# Side-chain choices in a minibinder for diamine acetyltransferase 1

The target was diamine acetyltransferase 1 from Pectinidae: MTDYKIRPAVEDDVEEILRLIQEFTEYLHVKIPEQLETISERLRRDGFGEQKCFEYLVVEDTTAKTAEGKTVLLGFALYFYTYATLVGRIIYLEDLFLSEAYRGRGIGAKLFKTVAQIGTAHNCQKMQWVAHTWNKPSIEFYKKQGAVNMTEKEKWNIFQLTRPESEQLSKKQ

The starting binder had 64 residues: MTLEELFELEREAVREFDEAIKNGDDERVEEVKKVLIEIYKAQAEILGLDDFEYLFKKFWLNFF

Predicted structure:
Amino acid sequence: MTDYKIRPAVEDDVEEILRLIQEFTEYLHVKIPEQLETISERLRRDGFGEQKCFEYLVVEDTTAKTAEGKTVLLGFALYFYTYATLVGRIIYLEDLFLSEAYRGRGIGAKLFKTVAQIGTAHNCQKMQWVAHTWNKPSIEFYKKQGAVNMTEKEKWNIFQLTRPESEQLSKKQ
Amino acid sequence: MTLEELFELEREAVREFDEAIKNGDDERVEEVKKVLIEIYKAQAEILGLDDFEYLFKKFWLNFF
């Protein structure tokens, strides 16, 4: 009776993941600032190569195929592991996306909970993510799951150096 | 329009989004999302930010 299946991604899924990203950028009326082939090569290298730095979960439509006979995806999640000396292993949820037509059906919640289950199975001590402040329904969902808003509680700031700035910094002294 | 006025419009739109979700009004949910997209594009322009980077992640982790 399930119209969808959540599973680990395989390399062939990258094509559909990119289609979903394109669909979403068209919805937002923005353009991806890179060639799709460049993004595809990076994702295949870093997610399916010898030195993986992330994992994908995908939401597969079990009732449909593309015109080319390939699996249709409804959404995906990207997660990876980090580590902190006084915590241990941490699972980090970076991306969670559903096609617009499939929102409001509990699929996103299932995908989120699946990432949490993976973290527990891999002995992670924490699960971390960020959410934008406009997304109050999702923030309320996270709080109901027992999540703590660390920005509110502990006043952490997020800092970033882009690659040019990091390169400049590494040249000092 | 000023950046402060755009932040006020954003707060109003977010309230309307939350109400539309609570009411199960799918058509209004989509309408308000479109309004938010335009507000954020205008904010990005004033802030001198790339609109892809500014908008993409705001709508990325959205269950609704």
């Amino acid at each position: 009776m399930t119209d969808y299946k959540i599973r680990p991604a395989v390399e062939d899924d990258v094509e559909e993941i990119l289609r979903l990203i394109q669909e979403f950028t068209e919805y937002l009326h923005v353009k991806i600032p890179e060639q799709l082939e460049t993004i595809s090569e990076r994702l295949r290298r870093d997610g399916f190569g010898e030195q993986k730095c992330f994992e994908y979960l995908v939401v597969e439509d079990t009732t449909a195929k593309t015109a080319e006979g390939k699996t249709v995806l409804l959404g995906f999640a990207l997660y990876f592991y980090t580590y902190a000396t006084l915590v241990g292993r941490i699972i980090y949820l970076e991306d969670l996306f559903l096609s617009e037509a499939y929102r409001g059906r509990g699929i996103g919640a299932k995908l989120f909970k699946t990432v949490a289950q993976i973290g527990t199975a891999h002995n992670c001590q924490k699960m971390q993510w960020v959410a934008h402040t406009w997304n109050k329904p999702s923030i309320e969902f996270y709080k109901k799951q027992g999540a703590v808003n660390m920005t509110e509680k502990e006043k952490w700031n997020i800092f970033q150096l882009t690659r040019p700035e990091s390169e400049q910094l590494s040249k000092k002294q | 329009m000023t950046l402060e006025e755009l932040f006020e419009l954003e707060r109003e739109a977010v309230r309307e989004f939350d109400e539309a979700i609570k009411n199960g009004d799918d058509e209004r949910v989509e309408e308000v999302k479109k309004v938010l997209i335009e507000i954020y594009k205008a904010q990005a322009e004033i802030l001198g930010l790339d609109d892809f980077e500014y908008l993409f992640k705001k709508f990325w982790l959205n269950f609704f």

The site included a target helix and loop spanning I21 to P33, strand residues around L96, and a loop and helix running from W129 to Y142. The binder met it with three helices and a C-terminal loop. All structures and binding effects described here were predicted by computation, not measured in a laboratory. Each design made one substitution in the incumbent, the best design up to that point, and was compared with it.

## The binder's helices and the target's loops

The first design examined K58Y, in binder helix 3, which diminished predicted binding. The lysine had packed against and hydrogen-bonded to target H132, while its backbone bonded to target W134. The variant could not be placed reliably on the target; a rigid ring may have been a poor substitute for the flexible lysine.

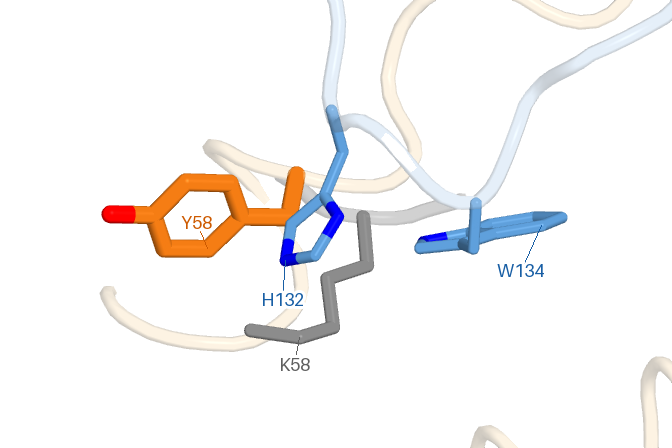
K58Y is shown near target H132 and W134, with the old side chain gray, the new one orange and target residues blue. Each close-up shows one of several predicted models, with close polar atoms joined by dashes; a bond that most other predictions lack is treated as absent in the text.

After E30R, in helix 2, modelled binding remained comparable, and the incumbent stayed. The glutamate had hydrogen-bonded to target Y27 but lay near the like charge of target E100. Arginine only grazed Y27, so relief of repulsion may have offset the lost bond.

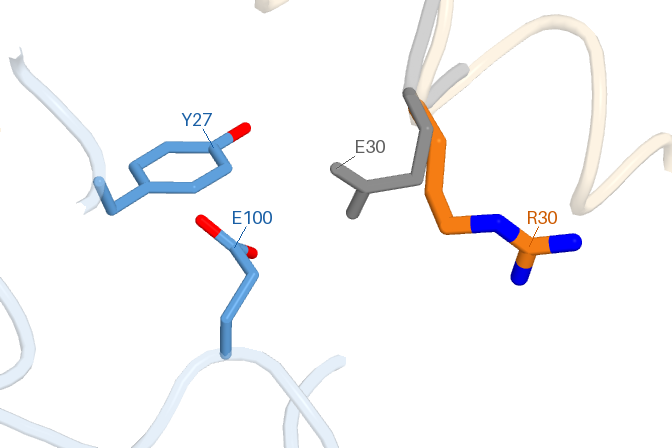
E30R is shown with target Y27 and E100.

D18M, in helix 1, rendered the binder less sticky in the prediction. The aspartate had scarcely reached target P137, and the variant had no dependable binding geometry. The contacts did not explain this loss.

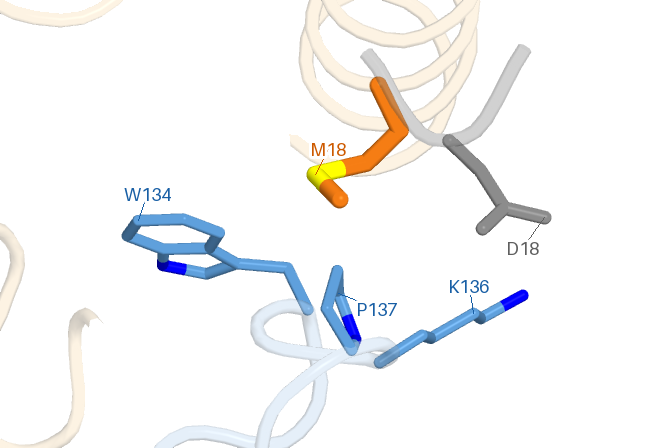
D18M appears beside target W134, K136 and P137.

V14R, also in helix 1, was computed to be detrimental. Valine had rested against target W134 and K136. The variant's position was uncertain, but a long, positive side chain could have crowded this spot or repelled K136.

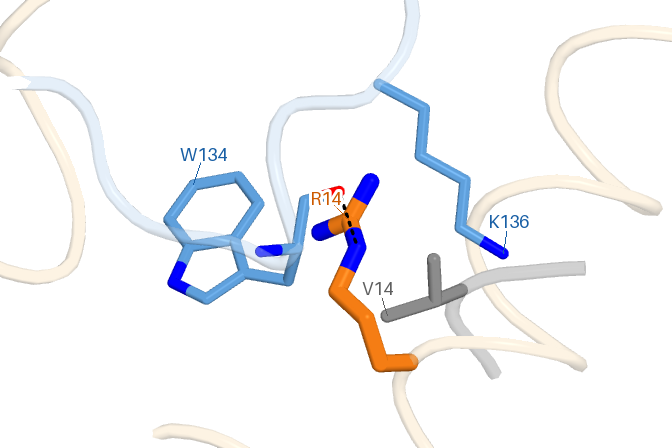
V14R is drawn with target W134 and K136.

## The C-terminal loop and helices 2 and 3

The next design examined F64Y, at the binder's C-terminus, and predicted binding was greatly diminished. Phenylalanine had packed against target P137, whereas the variant gave no trustworthy complex. Tyrosine adds only a hydroxyl, which perhaps lacked room or a hydrogen-bond partner.

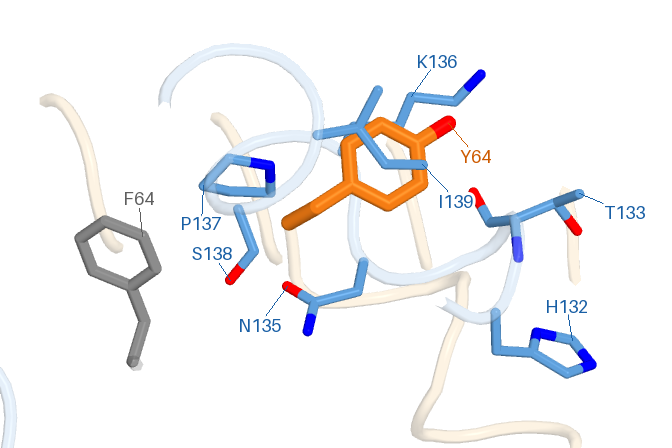
F64Y, laid onto the earlier design's pose, is shown with target residues including K136, P137 and S138.

Expected binding deteriorated after K41M, in helix 2. Lysine had hydrogen-bonded to the backbone of target H29. No reliable arrangement emerged for the variant, but the methionine side chain cannot donate such a bond, a plausible cause of the decline.

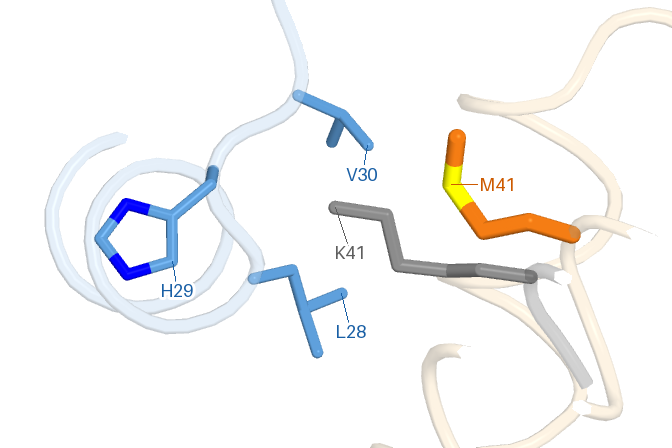
K41M appears with target L28, H29 and V30.

F59D, in helix 3, left the modelled binder less sticky. The phenylalanine had lain against target F24, L28 and W134, and the variant could not be positioned with confidence. A short, charged aspartate probably covered these hydrophobic groups poorly and would have been costly to bury.

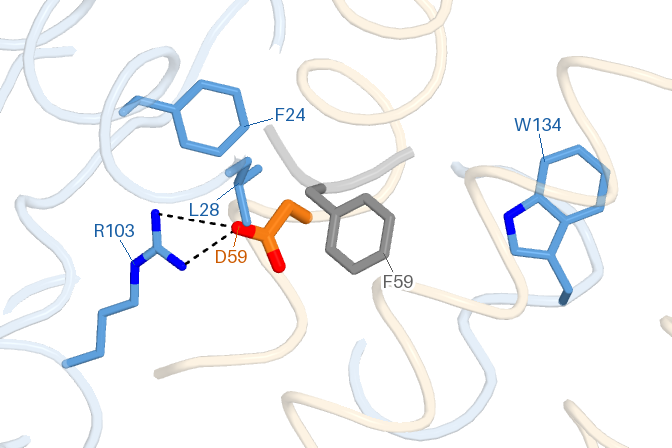
F59D is shown among target F24, L28, R103 and W134.

For K58E, in the same helix, the predicted verdict was detrimental. As with tyrosine, no convincing complex replaced the one in which lysine engaged target H132 and W134. Losses with both an aromatic and an acidic residue suggested a need for lysine's particular reach and amino group.

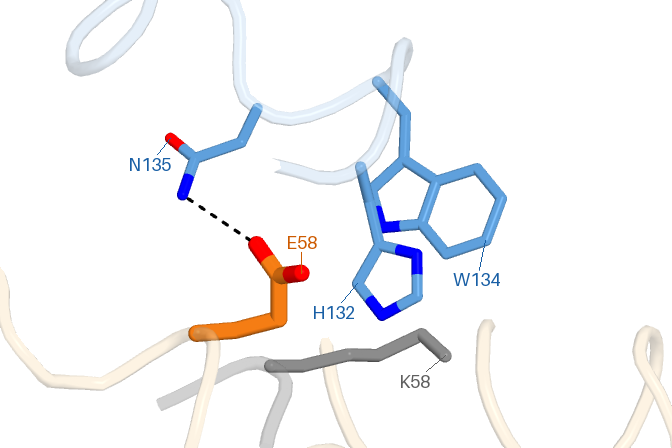
K58E is drawn beside target H132, W134 and N135.

## The target surfaces around W134 and V30

Y40W, in binder helix 2, was examined next and greatly enhanced predicted binding, becoming the incumbent. Both rings packed against target W134, but the larger indole probably offered it a broader surface. Elsewhere, binder K41 gained a hydrogen bond to the backbone of target L28, and binder L61 gained packing with target L93 and W129 while losing a backbone bond to N135. The same gains had accompanied the neutral E30R, so they were unlikely to explain the improvement alone.

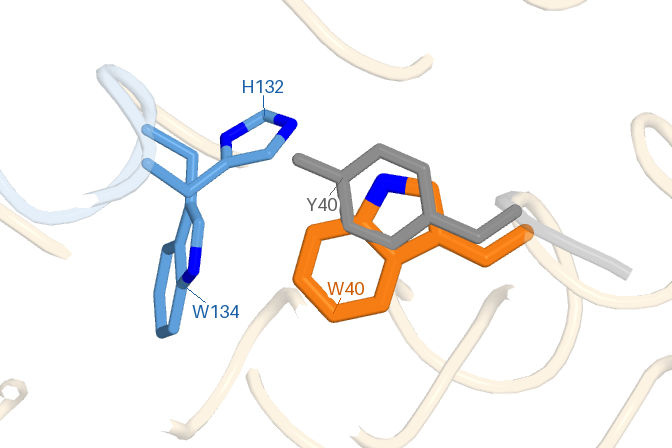
Y40W is shown with target H132 and W134.

Computed binding improved after F52W, in helix 3, and the new incumbent carried both W40 and W52. Tryptophan kept the phenylalanine's contacts with target V30, K31, I32 and P33 but gave up T25. Binder F56 also took over contact with target L28 from binder L55 and F59. The wider ring may have fitted the target loop better, although the contacts alone did not establish this.

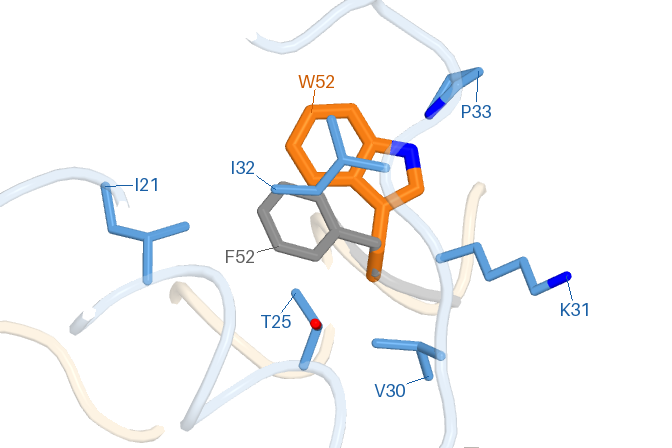
F52W appears with target I21, T25 and V30 through P33.

W40Y, which restored tyrosine in helix 2 while retaining W52, rendered the binder far less sticky in the model. Tyrosine still met target W134, but binder K58 no longer packed there. Gains elsewhere, including a salt bridge from binder K57 to target E94, did not compensate. Tryptophan was thus favored at position 40 with either ring at position 52, and it was kept.

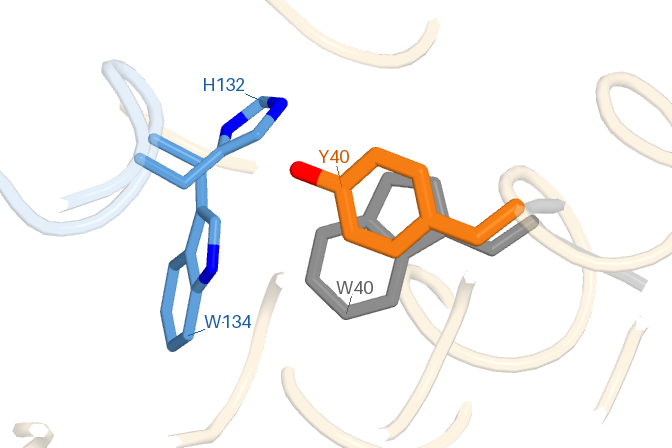
W40Y is drawn with target H132 and W134.

D51L, in helix 3, was predicted to be strongly detrimental. Aspartate had touched target V30, a seemingly suitable neighbor for leucine, yet the variant had no well-defined placement. That contact did not account for the result; the aspartate may instead have supported the binder's own helix.

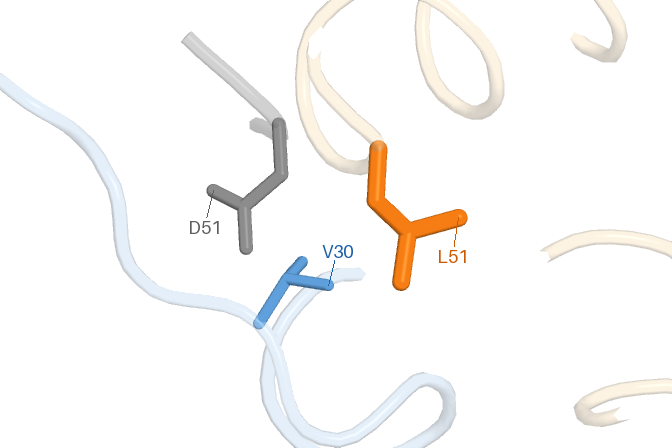
D51L is shown beside target V30.

## The C-terminal loop near target R103 and G104

Another design examined N62H, in the binder's terminal loop, which sharply diminished expected binding. Asparagine had hydrogen-bonded to the backbone of target H132, packed against N135 and S138, and bonded through its own backbone to R103. Histidine instead lay against target R103, W134 and N135 and hydrogen-bonded to N135. The original bonds, made by a smaller residue, appeared to be worth more.

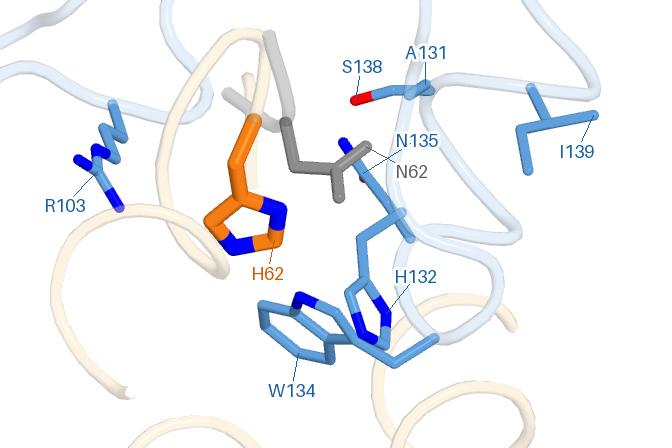
N62H appears among target residues including R103, H132, W134, N135 and S138.

Modelled binding deteriorated after F63E, at the adjacent loop position. The ring had nestled among target L96, G108, A109, F141 and Y142. Glutamate kept the binder's backbone bonds to target G104 and S138 and added hydrogen bonds to the backbone of G104, R105, G106 and G108. Glycine-rich loops often accommodate anions, but here the new bonds apparently did not repay the lost hydrophobic packing.

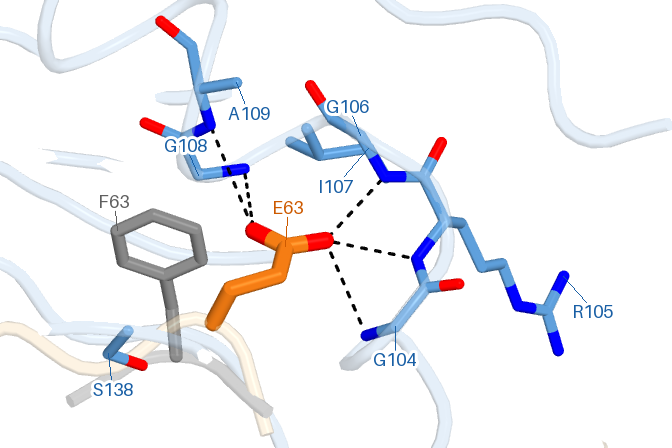
F63E is shown with target G104 through A109 and S138.

## Helical contacts with target H132, E100 and P137

K58Q, in helix 3, made the binder much less sticky by prediction. In the incumbent, lysine packed against target H132 and W134 as well as making its hydrogen bonds. The glutamine variant could not be located reliably on the site, suggesting that a shorter, neutral hydrogen-bond donor was also inadequate.

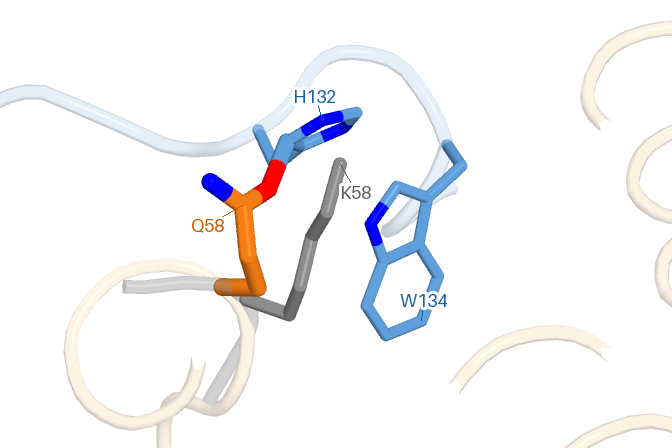
K58Q is drawn near target H132 and W134.

The computed verdict on K33N, in helix 2, was detrimental. Lysine had formed a salt bridge with target E100, despite the nearby positive charge of target R103. Asparagine merely brushed target Y27 and W134, and binder N62 lost its backbone bond to R103. The salt bridge had probably outweighed the repulsion.

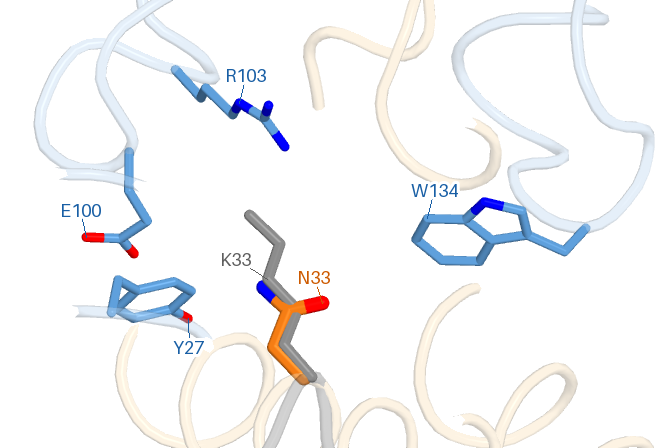
K33N appears with target Y27, E100, R103 and W134.

When F17M, in helix 1, was examined, predicted binding was greatly diminished. Phenylalanine had spanned target W134, N135 and P137, whereas methionine hardly reached W134. Among other shifts, binder K58 lost its packing with that tryptophan. A flat ring seemed to suit this surface better than a flexible hydrophobic chain.

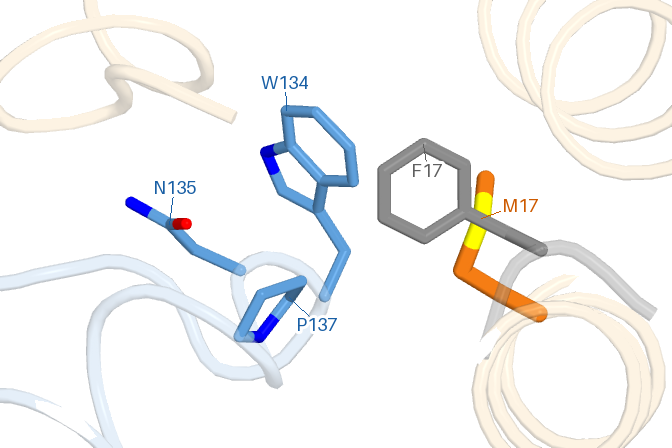
F17M is shown beside target W134, N135 and P137.

## The whole interface

The best design combined Y40W and F52W and was predicted to bind far better than the start: MTLEELFELEREAVREFDEAIKNGDDERVEEVKKVLIEIWKAQAEILGLDDWEYLFKKFWLNFF

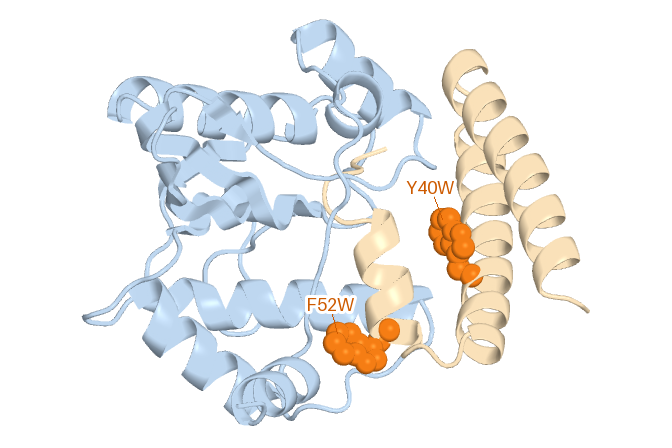
The final complex is shown with the target pale blue, the binder pale orange and the side chains that differ from the start as orange spheres.

The predictions favored aromatic packing around target W134, supplied by binder W40, F17 and F59. They also favored tryptophan at binder position 52 against the target loop from V30 to P33, phenylalanine at 63 among target L96, F141 and Y142, and phenylalanine over tyrosine at 64 beside target P137.

Among the binder's polar residues, they favored K58 at target H132, K41 at the backbone of target L28 and H29, K33 opposite target E100, and the compact N62 between target H132 and R103. Binder V14 was preferred to arginine, and D18 and D51 to hydrophobic replacements, although the role of the aspartates remained unclear. Position 30 tolerated a charge reversal.

By these predictions, the changes to avoid were replacing interface rings with smaller, flexible or charged side chains, removing the lysines that bonded to the target, and giving up hydrophobic packing for additional hydrogen bonds.